Student: The target is a 3'-5' exonuclease from Lampyridae: MEKMKLRSSGPLEPKKIKKEVVDVKTLPFLKYRGKVEYYNNSIDCAISCDKLLQLANKTSEDFVLGFDMEWPFSFQTGSGKTALIQIAPNLNTCYLYHVSTLTKIPVVLYELLSHSKVKIVGVNIKNDIHKLSRDFPGIDSLRIVNNCIDLRPMARSAEQALSSYSMEKLVNHFLNMQINKSKNVRNSKWDVVPLSKEQIEYAATDAYASLKLYLHLKDLQVDVKDEFIN

The starting binder is a nanobody, with each chain numbered sequentially: QVQLQESGGGLVQAGGSLRLSCAASGSIFDDNTMGWYRQAPGKQRELVAAIYRSGYKRYANSVKGRFTISRDNAANTVYLQMNSLKPEDTAVYYCNVRVFYSSIDSYEYWGQGTQVTVSS

This is the structural model for those sequences.
Amino acid sequence: MEKMKLRSSGPLEPKKIKKEVVDVKTLPFLKYRGKVEYYNNSIDCAISCDKLLQLANKTSEDFVLGFDMEWPFSFQTGSGKTALIQIAPNLNTCYLYHVSTLTKIPVVLYELLSHSKVKIVGVNIKNDIHKLSRDFPGIDSLRIVNNCIDLRPMARSAEQALSSYSMEKLVNHFLNMQINKSKNVRNSKWDVVPLSKEQIEYAATDAYASLKLYLHLKDLQVDVKDEFIN
Amino acid sequence: QVQLQESGGGLVQAGGSLRLSCAASGSIFDDNTMGWYRQAPGKQRELVAAIYRSGYKRYANSVKGRFTISRDNAANTVYLQMNSLKPEDTAVYYCNVRVFYSSIDSYEYWGQGTQVTVSS
């Protein structure tokens, strides 16, 4: 007696598929070309964050910020204290808060990140928030973690077949661009004031990319909401 | 403010082809999505195809392999090449542009529509 039902047999001859040939090395580099507002002291950071907080207070919609952080690293001492916080509130403006010399994060920055209307978006972003809370006093990471949007689940919902969901792969697949991951800049001294031109461009591009990916992925969801009827 | 001008609709026999065009005038932020929707009599509007500034494309399953969306970013113009047309493709086709500056500052624009009629 062999009873075995299994009928997942597809066609014996699979349908021929035209493979789309995409060589990542031929893609243009994603570079942020908008306005950068670079601040390296507590007062200027606080004034800047207050403008964003006022927008958050006025909106009826979620105010989503592209977010990233930088810190120095050495093999002897490991990861250093958070040196830079990057915020992109729109695709034309990026704020760089160079906090390496501060003993406290400005209260307004904490209020912005924990605001009920604010979301912050990036790849693996909750780990960054936990590091921020370890590096500076007075930050309750639990208040901010609920505001985090990780791009990876969003991207997985839109495209299940990616080999990984790193920022680089997301930019390749969804934006048809490459992102510069120069080890010289990535491993640079982020705590030295002022930042170099290369550091500023690198850091702003990462926060910008996070917001750009979010808006793209959200837009894909809008098409579903406009309702198909067949 | 943005204005959309559609062209290329008309009457065509089954198996034939048409090319729709839609030009966006006015100031458009570079990061936008352009697309085509259609509405047949007695039915709700449905997505036909969308294309992002990056060239990333989406198609409804009913048109995949027959329709091709493309865009000219310098001219802010989107095209829909419709091949192997069927009577069930008969509808009013609407151009759509979505522009996102931020999560709280975004806009959506619709064209007036162009009639496509596919006869047997």
């Amino acid at each position: 007696m062999e009873k075995m039902k299994l009928r997942s047999s597809g066609p014996l001859e699979p349908k021929k598929i035209k493979k789309e040939v995409v060589d990542v090395k031929t893609l243009p580099f994603l570079k942020y070309r908008g306005k950068v507002e670079y601040y390296n002291n507590s007062i200027d950071c606080a004034i800047s964050c207050d403008k964003l907080l006022q927008l958050a207070n006025k909106t009826s919609e979620d105010f989503v910020l592209g977010f990233d952080m930088e810190w120095p690293f050495s093999f002897q001492t490991g990861s250093g204290k958070t040196a830079l916080i990057q915020i992109a509130p729109n695709l034309n403006t990026c704020y760089l808060y160079h906090v390496s010399t501060l003993t406290k994060i400005p209260v307004v920055l904490y209020e912005l990140l924990s605001h009920s209307k604010v979301k912050i978006v990036g790849v693996n972003i909750k780990n960054d928030i936990h590091k921020l809370s370890r590096d500076f006093p007075g930050i309750d990471s639990l208040r901010i973690v609920n505001n985090c949007i990780d791009l990876r689940p969003m991207a997985r919902s839109a495209e299940q077949a990616l080999s990984s969901y790193s920022m680089e792969k997301l930019v390749n697949h969804f934006l048809n661009m490459q992102i510069n991951k120069s080890k010289n800049v990535r491993n640079s001294k982020w705590d030295v004031v002022p930042l170099s031109k290369e550091q500023i461009e690198y850091a702003a591009t990462d926060a910008y990319a996070s917001l750009k990916l979010y808006l793209h992925l959200k837009d894909l969801q809008v098409d579903v909401k406009d309702e198909f009827i067949n | 403010q943005v204005q959309l001008q559609e062209s290329g609709g008309g009457l065509v026999q089954a198996g034939g082809s048409l090319r729709l065009s839609c030009a966006a005038s006015g100031s458009i932020f570079d990061d936008n999505t352009m697309g085509w929707y259609r509405q047949a009599p007695g039915k709700q509007r449905e997505l036909v195809a969308a294309i992002y500034r990056s060239g990333y494309k989406r198609y409804a399953n009913s048109v995949k392999g027959r329709f091709t969306i493309s865009r000219d970013n310098a001219a802010n113009t989107v095209y829909l090449q419709m091949n192997s047309l069927k009577p069930e493709d008969t509808a009013v086709y609407y151009c759509n542009v979505r522009v996102f500056y931020s999560s709280i500052d975004s806009y959506e624009y619709w064209g007036q529509g162009t009639q496509v009629t596919v006869s047997s």

Tutor: Every structure and change in binding here is a prediction, not a measurement.

Student: The first trial changes the binder's R to D at position 53 in CDR2, where arginine has no steady target contact. With only that difference, would binding stay the same?

Tutor: No, it is predicted to increase, making this the incumbent, the design to beat. D53 forms a salt bridge with target K212, which probably prefers an acid to another positive charge.

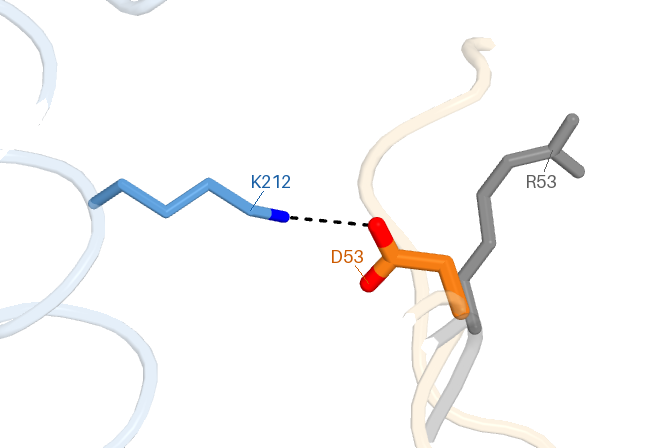
R to D at position 53 beside target K212, with the old side chain gray, the new one orange and target residues blue. These views use one predicted model apiece and draw its polar contacts as dashes; the description keeps to bonds found in a majority of the models.

Student: Next, in CDR3, come I to L at position 104 and S to I at position 106. I104 rests against target E61 and F63; S106 has no steady partner. What happens to binding?

Tutor: Predicted binding strengthens, and both mutations are kept. The pose shifts, L104 adds target T59 to its contacts, and I106 grazes target L215. Better nonpolar packing may explain it, though neither mutation is tested alone.

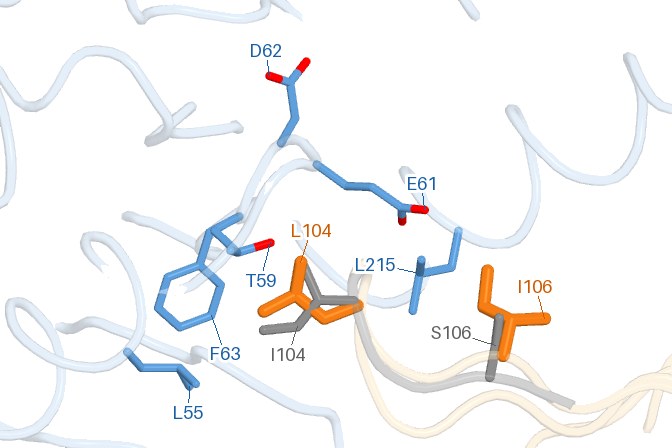
I to L at position 104 and S to I at position 106, with target T59, E61, F63 and L215.

Student: Take T to Y at position 33 in CDR1, D to W at position 53 and G to H at position 55. D53 pairs with target K212, while T33 and G55 skim target D219 and N176. Does binding survive intact?

Tutor: No, it is predicted to weaken, so the incumbent stays. The pose moves, and Y33 and H55 make only slight contact. W53 lies against target K212 without a salt bridge, plausibly part of the cost.

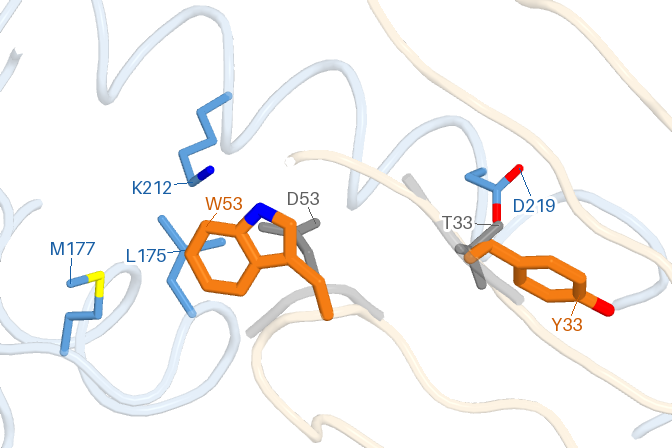
D to W at position 53 and T to Y at position 33, with target K212 and D219.

Student: Suppose the differences are Y to L at position 52, Y to L at position 59 and L to T at position 104. Y52 contacts target H216 and L220 and hydrogen-bonds to D219; binder Y59 has no steady partner; L104 meets target T59, E61 and F63. Would binding stay the same?

Tutor: No, computed binding decreases. Leucine cannot make tyrosine's hydrogen bond, and T104 retains only target F63. The shifted binder also loses its D53 salt bridge. These losses apparently outweigh new hydrogen bonds elsewhere.

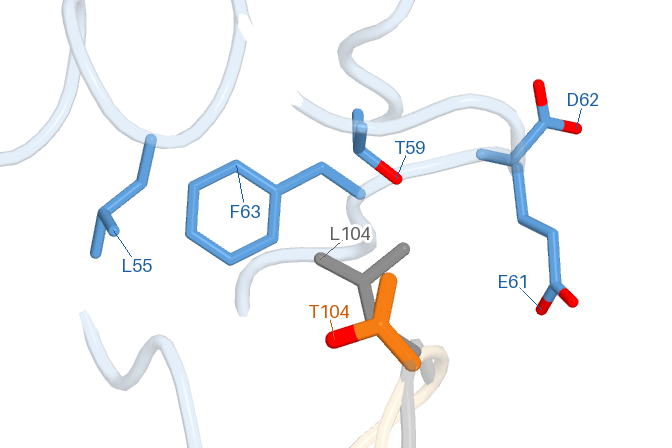
L to T at position 104, with target T59, E61 and F63.

Student: What follows from T to S at position 33 and R to K at positions 58 and 98? T33 grazes target D219, R58 hydrogen-bonds to the target backbone at L220 and V222, and R98 forms a salt bridge with target D219.

Tutor: Predicted binding is about unchanged, and the incumbent stays. S33 remains peripheral, K58 rests against target L220 and D223, and K98 keeps the bridge. Preserving the charges may be enough.

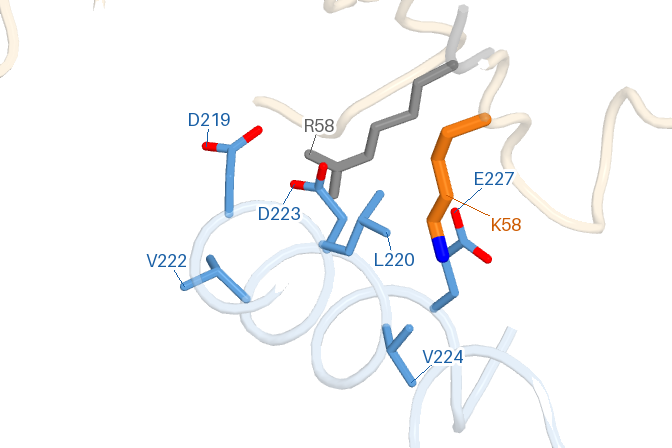
R to K at position 58, with target L220, V222 and D223.

Student: Does binding survive D to M at position 31 and S to F at position 102? D31 touches target L91, hydrogen-bonds to Y208 and pairs with K212; binder S102 lies against target N90.

Tutor: No, predicted binding weakens greatly. M31 trades its polar bonds for packing, while F102 still meets target N90. The pose shifts, and binder Y101 and S103 lose hydrogen bonds to the target backbone at L91 and D62. Added nonpolar contact seems a poor substitute, though either mutation could be responsible.

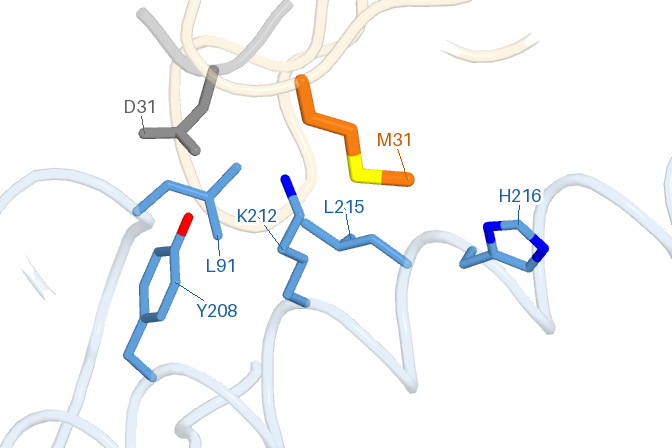
D to M at position 31, with target L91, Y208 and K212.

Student: Consider F to A at position 29, D to H at position 31 and T to V at position 33. F29 and T33 brush target N92 and D219, and D31 has those bonds to target Y208 and K212. Would binding stay the same?

Tutor: No, it is predicted to increase, and all three join the incumbent. H31 fits against target L91, Y208 and K212, hydrogen-bonding to the lysine. A29 has no steady contact, and V33 only skims target D219. Histidine may help by combining packing with polarity, but its contribution is not isolated.

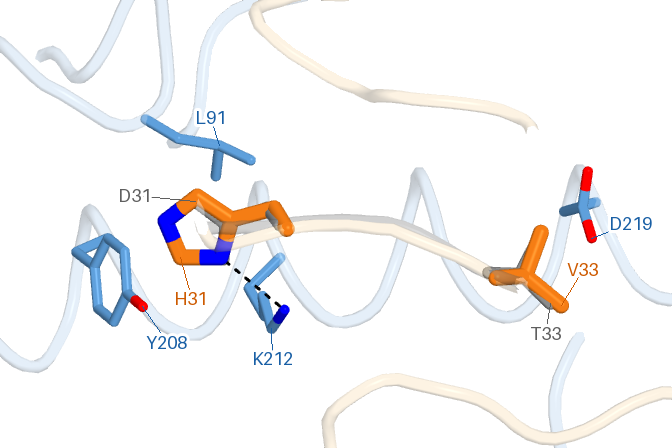
D to H at position 31 and T to V at position 33, with target L91, Y208, K212 and D219.

Student: What comes of H to D at position 31, R to K at position 58 and S to A at position 103? H31 sits as just described, R58 bonds to target L220 and D223, and S103 hydrogen-bonds to the target backbone at D62 and V64.

Tutor: Modelled binding becomes weaker. D31 regains its earlier bonds, but the pose shifts, K58 hardly reaches the target, and A103 lacks serine's hydrogen bonds. Any of the three might contribute.

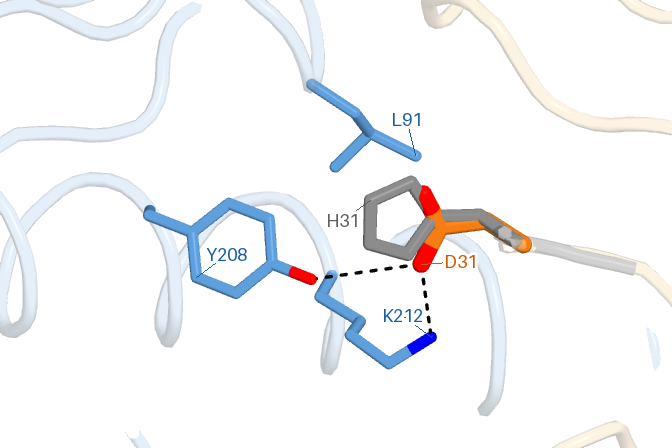
H to D at position 31, with target L91, Y208 and K212.

Student: Does binding survive S to D at position 103 and I to F at position 106? S103 holds that target backbone, and I106 grazes target L215.

Tutor: No, predicted binding falls sharply. No reliable pose emerges, so contacts cannot explain it. Aspartate might be repelled near target D62, or phenylalanine might be too bulky.

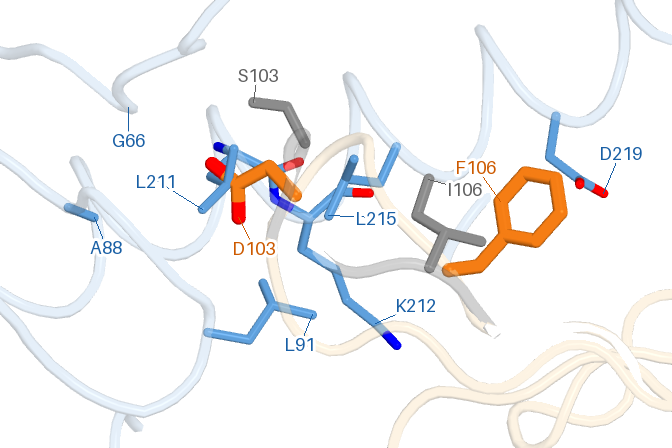
S to D at position 103 and I to F at position 106, laid onto the incumbent's pose, with target L91, L211 and L215.

Student: Binder R58 hydrogen-bonds to target L220's backbone and forms a salt bridge with target D223. If R to K at position 58 were the only difference, would binding stay the same?

Tutor: Yes, roughly, in the prediction, so the incumbent stays. K58 keeps the hydrogen bond but loses the bridge, suggesting that this bridge is dispensable.

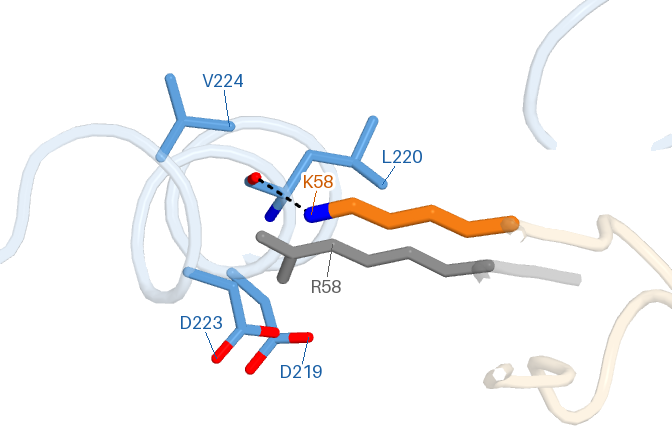
R to K at position 58, with target L220 and D223.

Student: What is the effect of V to S at position 33 and S to A at position 103? V33 brushes target D219, and S103 bonds to target D62 and V64.

Tutor: Essentially none is predicted, and neither is kept. S33 still brushes target D219; A103 touches target V64 without the hydrogen bonds, which seem expendable here. The earlier setback involving A103 may therefore reflect losing H31, or several losses adding up.

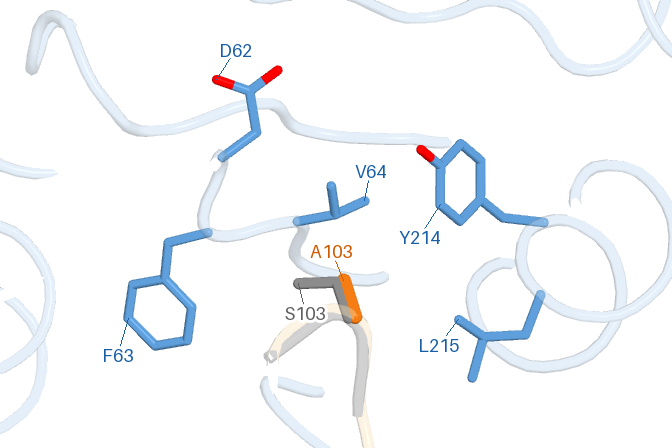
S to A at position 103, with target D62 and V64.

Student: Does binding survive G to A at position 55 and R to F at position 98? G55 skims target N176, and R98 pairs with target D219.

Tutor: No, it is predicted to weaken greatly, with no dependable pose to inspect. Phenylalanine cannot form the salt bridge, a plausible cause, though losing glycine's flexibility could also matter.

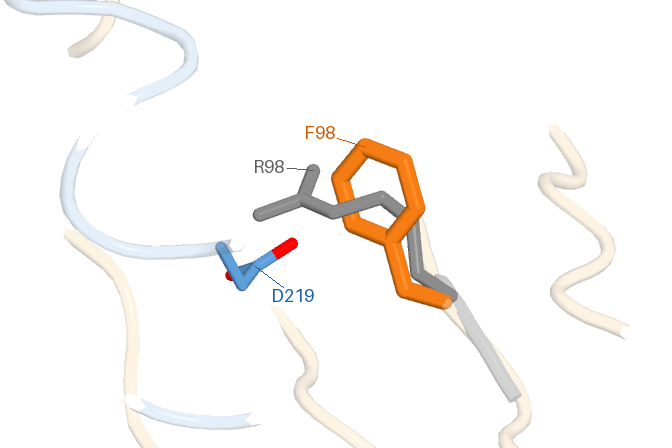
R to F at position 98, laid onto the incumbent's pose, with target D219.

Student: Take H to L at position 31 and R to H at position 98. The old residues bond to target K212 and D219, respectively. Would binding stay the same?

Tutor: No, computed binding drops steeply. In a shifted pose, L31 touches target L91, K212 and L215 without a hydrogen bond, and H98 has no steady partner. Being shorter than arginine and mostly neutral, histidine probably cannot replace it, although both mutations may hurt.

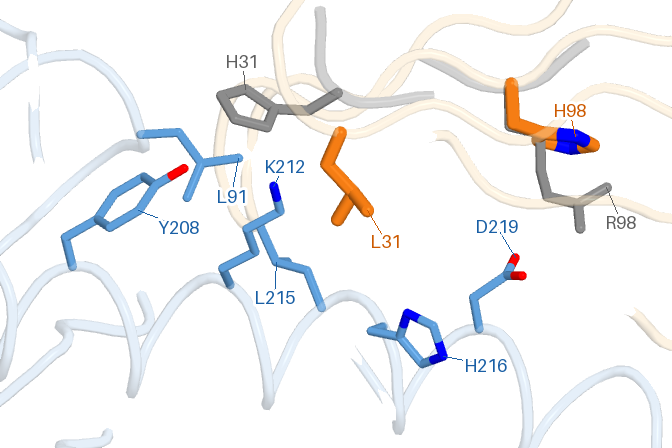
H to L at position 31 and R to H at position 98, with target L91, K212, L215 and D219.

Student: Binder F100 lies against target D219. What does F to L at position 100 do?

Tutor: Predicted binding hardly changes, so the incumbent stays. L100 meets target L215 and D219, suggesting that an aromatic ring is unnecessary.

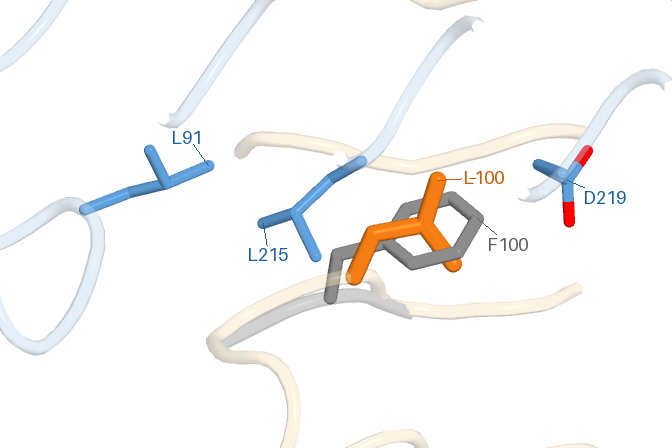
F to L at position 100, with target L91, L215 and D219.

Student: Which design is best overall?

Tutor: The one carrying A29, H31, V33, D53, L104 and I106, predicted to bind far better than the start: QVQLQESGGGLVQAGGSLRLSCAASGSIADHNVMGWYRQAPGKQRELVAAIYDSGYKRYANSVKGRFTISRDNAANTVYLQMNSLKPEDTAVYYCNVRVFYSSLDIYEYWGQGTQVTVSS

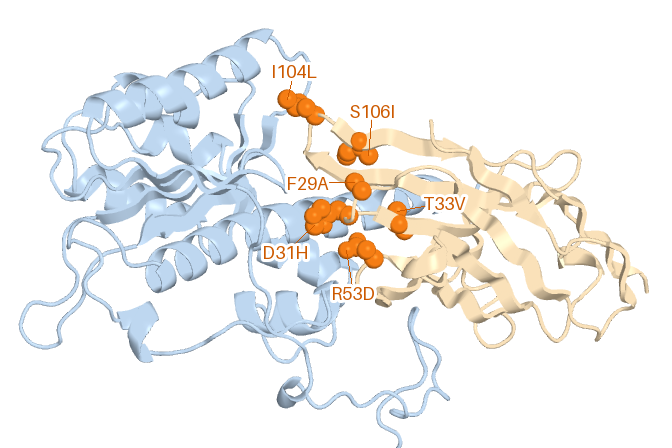
The final complex, with the target pale blue, the binder pale orange and mutated side chains as orange spheres.

Student: What does this target want from a binder?

Tutor: The predictions favor complementary charges along the target's helix: an acid at binder position 53 for target K212, and arginine or lysine at 98 for target D219. They also favor side chains that both pack and hydrogen-bond, like binder H31 and Y52, and leucine at 104 against target T59, E61 and F63.

Lysine at 58, leucine at 100 and alanine at 103 appear tolerated. The predictions discourage purely nonpolar residues at 31, losing the charge at 53 or 98, and pairing an acid at 103 with a bulky ring at 106. Most of this is inferred from combined mutations; only D53's predicted benefit is shown alone.